The binder covers a sheet of strands on its target, a bacterial SRPBCC family protein, and reaches the neighboring loops and a helix. It is an 88-residue minibinder.

Target sequence: MSRTVTLAIELEAAEDAIFDLLRDPRNIPRWAPNFADAVDPEPGASKYLAVKAGQAFALRVVVEPKVRSVDYLREIAPGREGGAFLRVLPRPGGGSVVVMTIPTPPGGDPESARRVLRDELDRLATL

Starting binder: MARRELEVIEIDLDELPDDAEEVVEVLREKISSESTGSSPYYLAADNVYLEARYLYIEEKSEKAKRLLEVAEELIEEYREEVERLERR

Structure prediction before any mutation:
């Protein structure tokens, strides 16, 4: 039984442009407003404070430049993190490909998770 | 606006064996059996990579770390094959 859902789309934006956009979580509200309404850096760290519907949560962003991956992580239980995982690939002929994986919550509906991914990637494609 | 959703071969990490070397064989077989051709948009190895990252974050296990290494190898193999076919 799958614990995650993954979607991939082609984008017109160049790899470096989309990777730079994704690695800066302050851009998240522009394409994934269901994840956060605002994201600000935390003082003295590489971590961020995200706000959604008036609720604040710590956001940790892990970037692997060699494979162009970006993880958006939040604490989901004491000592455990979860979130969204993205990778940027070259697109032959120009542009880029973005692959995104999110967990399916226990008891959750994979189709609902896939619809969230599709909405977010559609928004990302139109920036 | 040239946007196209690409086909992704999904891997259920819960169904993988515990031994990392057996995992490599299972992943190669699944990718081979489910591939429909040579396409620059084929994303099985990248899906494995992202799901392995999820598993590693969740479990922090040596199995998950080995899966990431396997996925990186598969990504490189797939990229080389796609590039070889496109040069033809």
């Amino acid at each position: 039984m799958s614990r995650t859902v993954t979607l991939a789309i082609e984008l017109e934006a160049a790899e470096d442009a989309i990777f730079d956009l994704l690695r800066d979580p302050r851009n998240i509200p522009r394409w994934a407003p269901n994840f956060a309404d605002a994201v600000d850096p935390e003082p003295g760290a590489s971590k961020y404070l995200a706000v959604k519907a008036g609720q604040a949560f710590a956001l940790r962003v892990v970037v692997e430049p060699k494979v162009r991956s970006v993880d958006y992580l939040r604490e989901i239980a004491p000592g455990r993190e979860g979130g969204a995982f993205l990778r940027v690939l070259p697109r032959p002929g120009g542009g880029s490909v973005v692959v995104m994986t999110i967990p399916t919550p226990p008891g959750g509906d994979p189709e609902s998770a896939r619809r969230v991914l599709r909405d977010e990637l559609d928004r990302l494609a139109t920036l | 606006m040239a946007r196209r959703e690409l086909e992704v071969i999904e891997i259920d990490l819960d169904e993988l064996p515990d031994d990392a070397e057996e995992v490599v064989e299972v992943l190669r077989e699944k990718i081979s059996s489910e591939s429909t051709g040579s396409s620059p948009y084929y994303l099985a190895a990248d899906n494995v990579y992202l799901e392995a990252r999820y598993l590693y974050i969740e479990e922090k296990s040596e199995k998950a770390k080995r899966l990431l290494e396997v996925a990186e190898e598969l990504i490189e193999e797939y990229r080389e094959e796609v590039e070889r076919l496109e040069r033809r």

All structures and binding outcomes here are computational predictions, and none has been measured. Each design is made from the running best and compared with it. Changed positions always belong to the binder.

Problem: D46, in the binder's second helix, forms a salt bridge with target R87 and packs against L89. What follows from D to G at position 46?

Solution: Predicted affinity is about the same, so the start remains the running best. Glycine only grazes those residues, but binder Y42 and Y78 gain packing that may compensate.

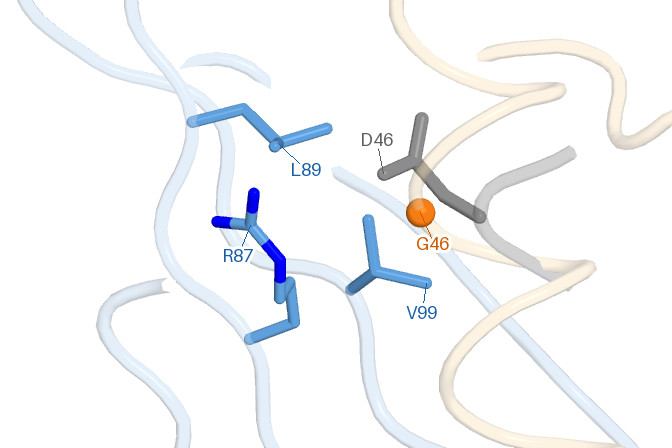
D to G at position 46 near target R87, L89 and V99, with the old side chain gray, the new one orange and target residues blue. These views use one predicted model apiece and draw its polar contacts as dashes; some don't hold up in repeat predictions, and the text doesn't count them.

Problem: Farther along that helix, I57 rests on target L73 and F85. How does I to A at position 57 fare?

Solution: Predicted affinity rises, making this the running best. Alanine packs against target E81 and F85, and binder residues 57 and 58 both gain backbone-to-backbone hydrogen bonds with E81. Removing the branched side chain probably lets the backbones meet.

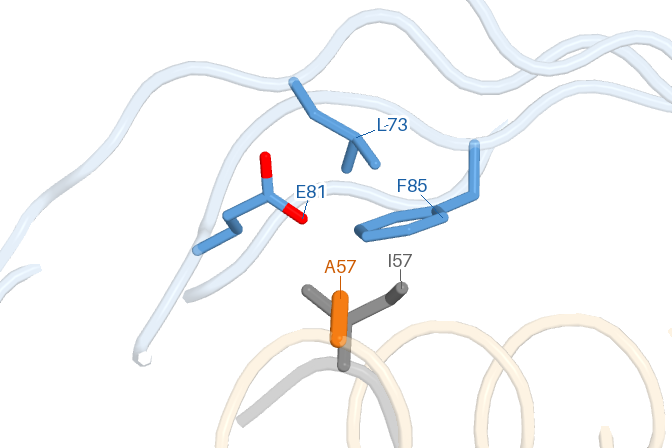
I to A at position 57, with target L73, E81 and F85.

Problem: The binder's first residue has no steady target contact. Does M to E at position 1 matter?

Solution: Predicted affinity holds level, and the change is dropped. Glutamate touches target E12, a like-charged partner that probably offers little.

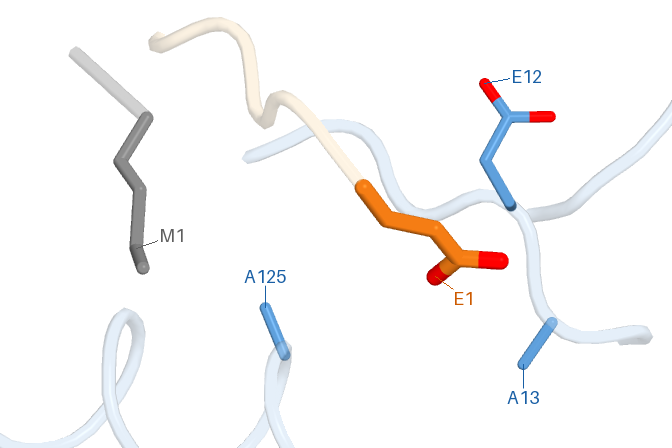
M to E at position 1 near target E12, A13 and A125, with the old binder overlaid on the new pose.

Problem: D46 packs against target R87 and L89 and pairs with R87's charge. What about D to Y at position 46?

Solution: Predicted affinity falls sharply, and the change is discarded. Tyrosine touches both residues but forms no salt bridge. Since glycine loses that bridge harmlessly, the ring's bulk is the likelier problem.

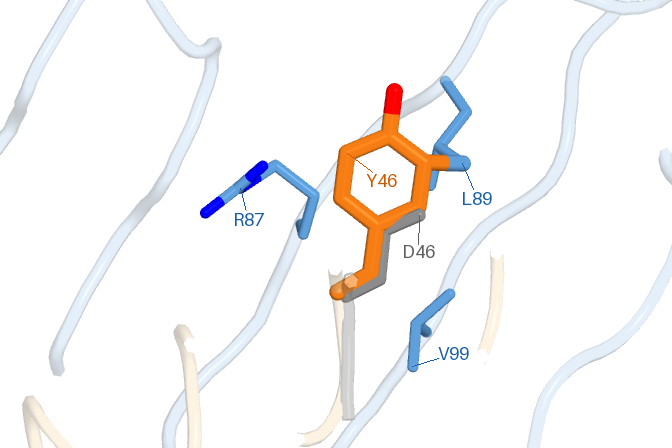
D to Y at position 46, with target R87, L89 and V99.

Problem: R79, in the third helix, lies near the like charges of target R68 and R87. What comes of R to W at position 79?

Solution: Predicted affinity is little changed, so arginine stays. Tryptophan removes the like-charge pairing and packs against target L89 and P90, suggesting that neither matters much here.

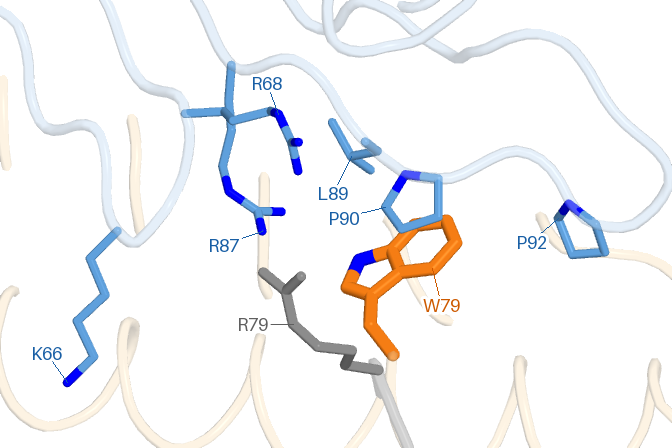
R to W at position 79, with target R68, R87, L89 and P90 among the neighbors.

Problem: Loop residue L6 bonds to target A8's backbone and touches A8, E10 and V97. Helical L55 grazes target R3, while helical V82 touches P90 and P92. What follows from L to Y at position 6, L to W at position 55 and V to I at position 82?

Solution: Predicted affinity stays about level, and none is kept. Y6 trades target V97 for a hydrogen bond to E10, W55 packs against target R3, and I82 loses steady contact. Gains and losses may cancel.

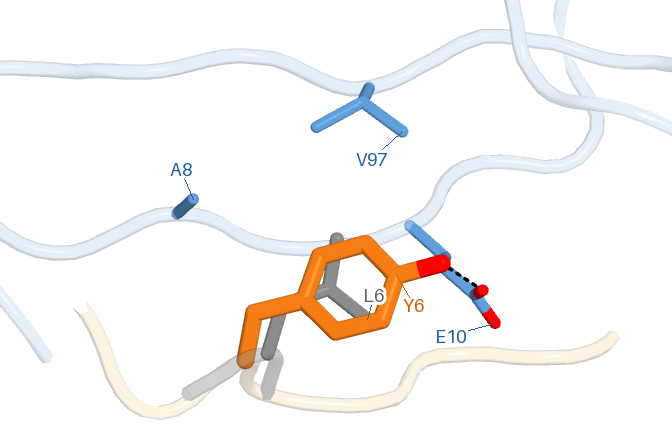
L to Y at position 6, with target A8, E10 and V97.

Problem: E51 hydrogen-bonds to target T4, A57 meets E81 and F85, and third-helix I75 touches R87. How do E to K at position 51, A to I at position 57 and I to L at position 75 fare together?

Solution: This design is expected to be a weaker binder and is set aside. K51 bonds to target T4 and T6, and L75 still touches R87, but both backbone bonds to E81 disappear. Isoleucine at 57 is the likely cause, given the earlier comparison, though the others may contribute.

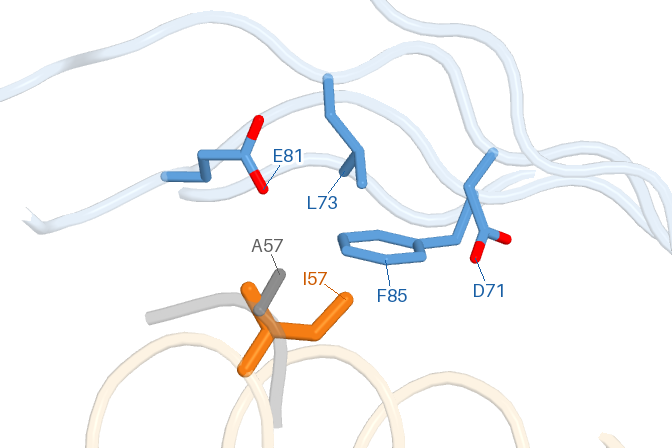
A to I at position 57, with target D71, L73, E81 and F85.

Problem: A57 packs against target E81 and F85 and bonds to E81's backbone. What does A to G at position 57 do?

Solution: Predicted affinity is lower, so alanine stays. Glycine makes no steady contact, and binder E58 also loses its backbone bond to E81. Alanine's methyl group probably both seats and steadies the helix.

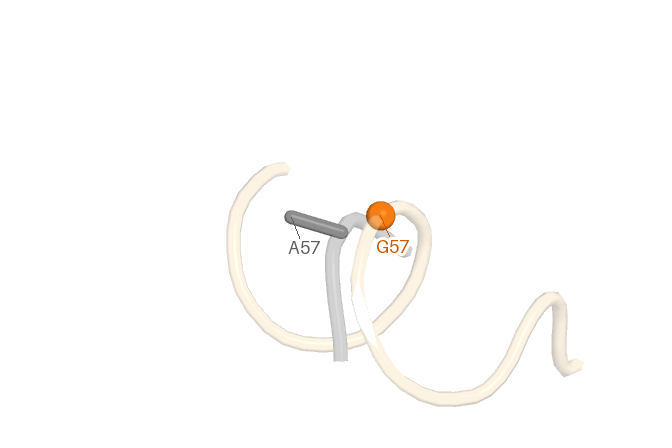
A to G at position 57, with the old binder overlaid on the new pose and no target residue near enough to draw.

Problem: With A57 again lying against target E81 and F85, what about A to V at position 57?

Solution: Predicted affinity falls, and valine is not kept. It reaches target L73, but both backbone bonds to E81 go. Like isoleucine, valine branches next to the backbone, which may obstruct the approach.

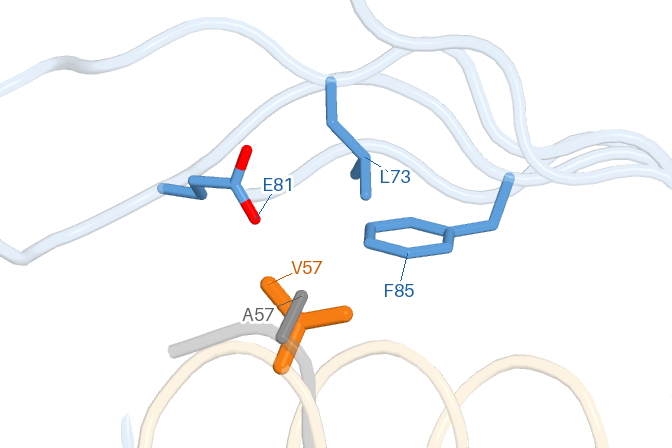
A to V at position 57, with target L73, E81 and F85.

Problem: Y54, in the second helix, lies on target T4, F85 and P103. What follows from Y to E at position 54?

Solution: Predicted affinity barely moves, so tyrosine stays. Glutamate keeps those contacts and forms a salt bridge with target R3, perhaps offsetting the lost ring.

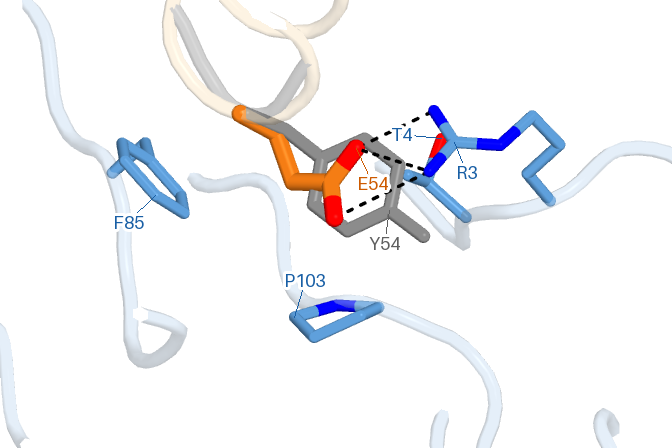
Y to E at position 54, with target R3, T4, F85 and P103.

Problem: A57 contacts target E81 and F85. How does A to Y at position 57 compare?

Solution: Predicted affinity is similar, and the running best stands. Tyrosine preserves the E81 backbone bonds, touches target L73 and hydrogen-bonds to D71. Shape therefore seems to matter more than size.

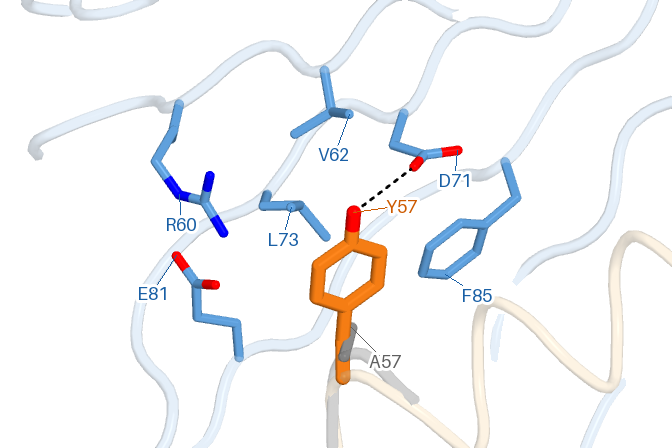
A to Y at position 57, with target D71, L73, E81 and F85 among the neighbors.

Problem: Second-helix E58 forms salt bridges with target R3 and R80, touches I76, and bonds through its backbone to R80 and E81. What does E to I at position 58 do?

Solution: Predicted affinity is essentially unchanged, and glutamate stays. Isoleucine keeps only the backbone bonds, which may be what counts, although new salt bridges elsewhere could compensate.

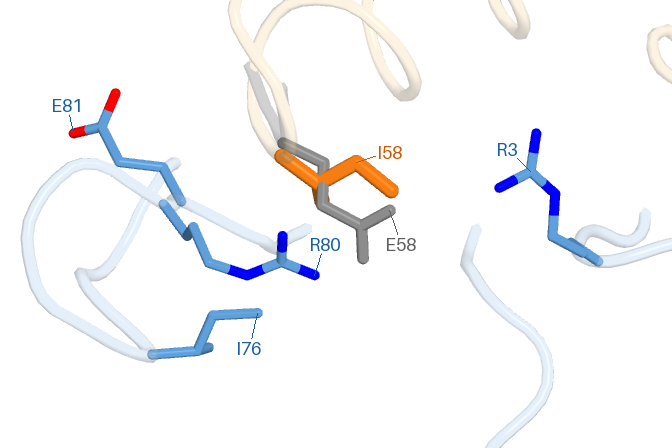
E to I at position 58, with target R3, I76, R80 and E81.

Problem: Binder loop residues M1 and R3 lack steady contacts, while D46 meets target R87 and L89. What comes of M to R at position 1, R to G at position 3 and D to T at position 46?

Solution: Predicted affinity is higher, and all three enter the running best. R1 grazes target A125 and T126, and G3's backbone bonds to R118. T46 hydrogen-bonds to target R87 and adds packing against V99. Compact, polar threonine plausibly suits this spot, but no single change can be credited.

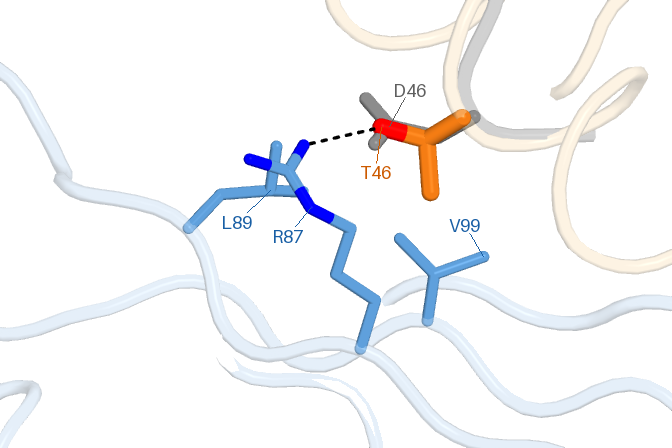
D to T at position 46, with target R87, L89 and V99.

Problem: L50, in the second helix, contacts target F85, L86, R87, V99 and T101. How does L to F at position 50 fare?

Solution: The design is expected to be a much weaker binder, so leucine stays. Phenylalanine loses target F85 and L86, probably because its rigid ring cannot settle into the same space.

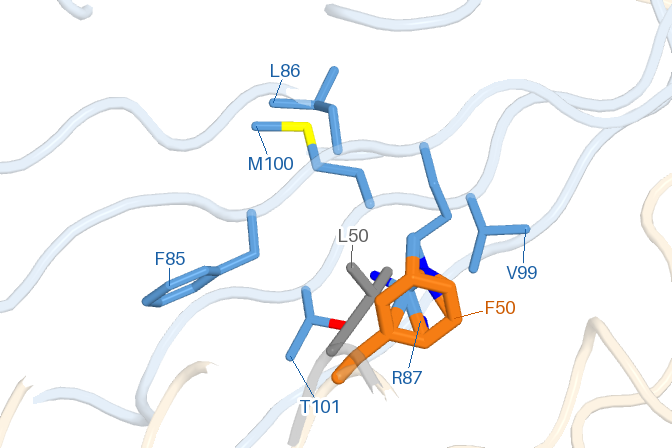
L to F at position 50, with target F85, L86, R87, V99 and T101.

Problem: Neighboring E51 touches and hydrogen-bonds to target T4. What follows from E to Y at position 51?

Solution: Predicted affinity rises, and this becomes the running best. Tyrosine packs against T4 without the hydrogen bond. An uncharged ring may cover the strand better, though the contacts alone do not explain the gain.

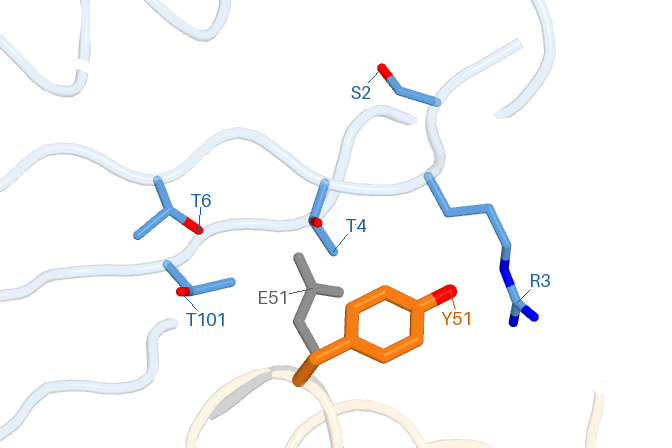
E to Y at position 51, with target S2, R3, T4, T6 and T101.

Problem: L55 grazes target R3, loop residue K60 forms a salt bridge with E81, and I75 touches R87. What about L to V at position 55, K to A at position 60 and I to R at position 75?

Solution: Predicted affinity falls steeply, and all three are discarded. V55 and A60 make no steady contact, while R75 touches target V67 and R87, bringing positive charges together. Repulsion and the lost bridge are both plausible causes.

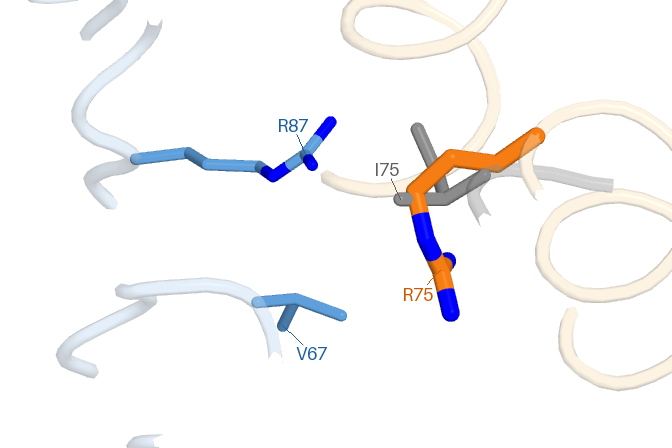
I to R at position 75, with target V67 and R87.

Problem: Loop residue E5 touches target L7 and pairs with R114. Y54 bonds to target R3 and lies on T4, F85 and P103, while third-helix E72 sits near target E64. What comes of E to K at position 5, Y to L at position 54 and E to L at position 72?

Solution: Predicted affinity is lower, so the running best stands. K5 switches to target I9 and D122, L54 loses target R3, and L72 grazes V67. Binder G3 also loses its bond to R118. The lost polar contacts may be responsible, but the changes cannot be separated.

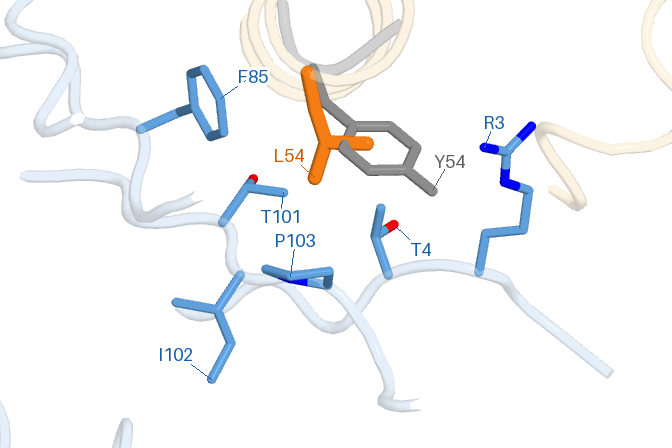
Y to L at position 54, with target R3, T4, F85 and P103 among the neighbors.

The overall best carries R1, G3, T46, Y51 and A57. Its modelled interface is confident, and its predicted affinity is far higher than the start's.

Final binder: RAGRELEVIEIDLDELPDDAEEVVEVLREKISSESTGSSPYYLAATNVYLYARYLYAEEKSEKAKRLLEVAEELIEEYREEVERLERR

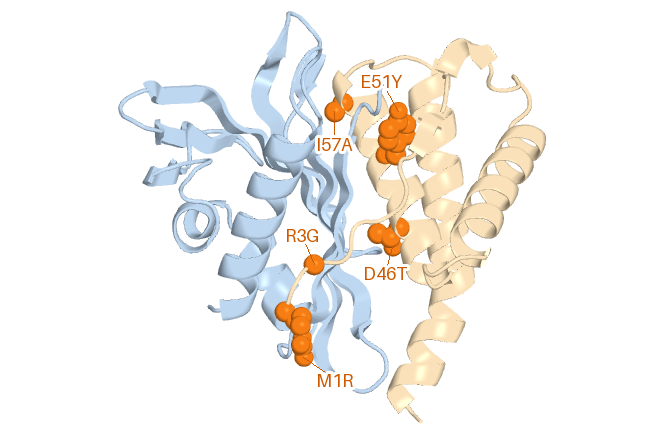
The final complex, with the target pale blue, the binder pale orange and side chains that differ from the start as orange spheres.

The predictions favor an interface carried by the binder's second helix. Position 50 prefers leucine to phenylalanine against target F85, R87 and V99, and position 51 favors tyrosine over T4. Position 46 suits a compact residue, with threonine in the best design, and bulky tyrosine is best avoided. At 57, alanine or tyrosine preserves backbone bonding to target E81, whereas glycine, valine and isoleucine do not. Position 54 accepts tyrosine or glutamate, both able to bond to target R3, and 58 tolerates losing its charge.

With less certainty, because these were changed in groups, the predictions favor keeping G3 and E5 against the target's helix, K60 paired with target E81, and an uncharged residue at 75 beside target R87.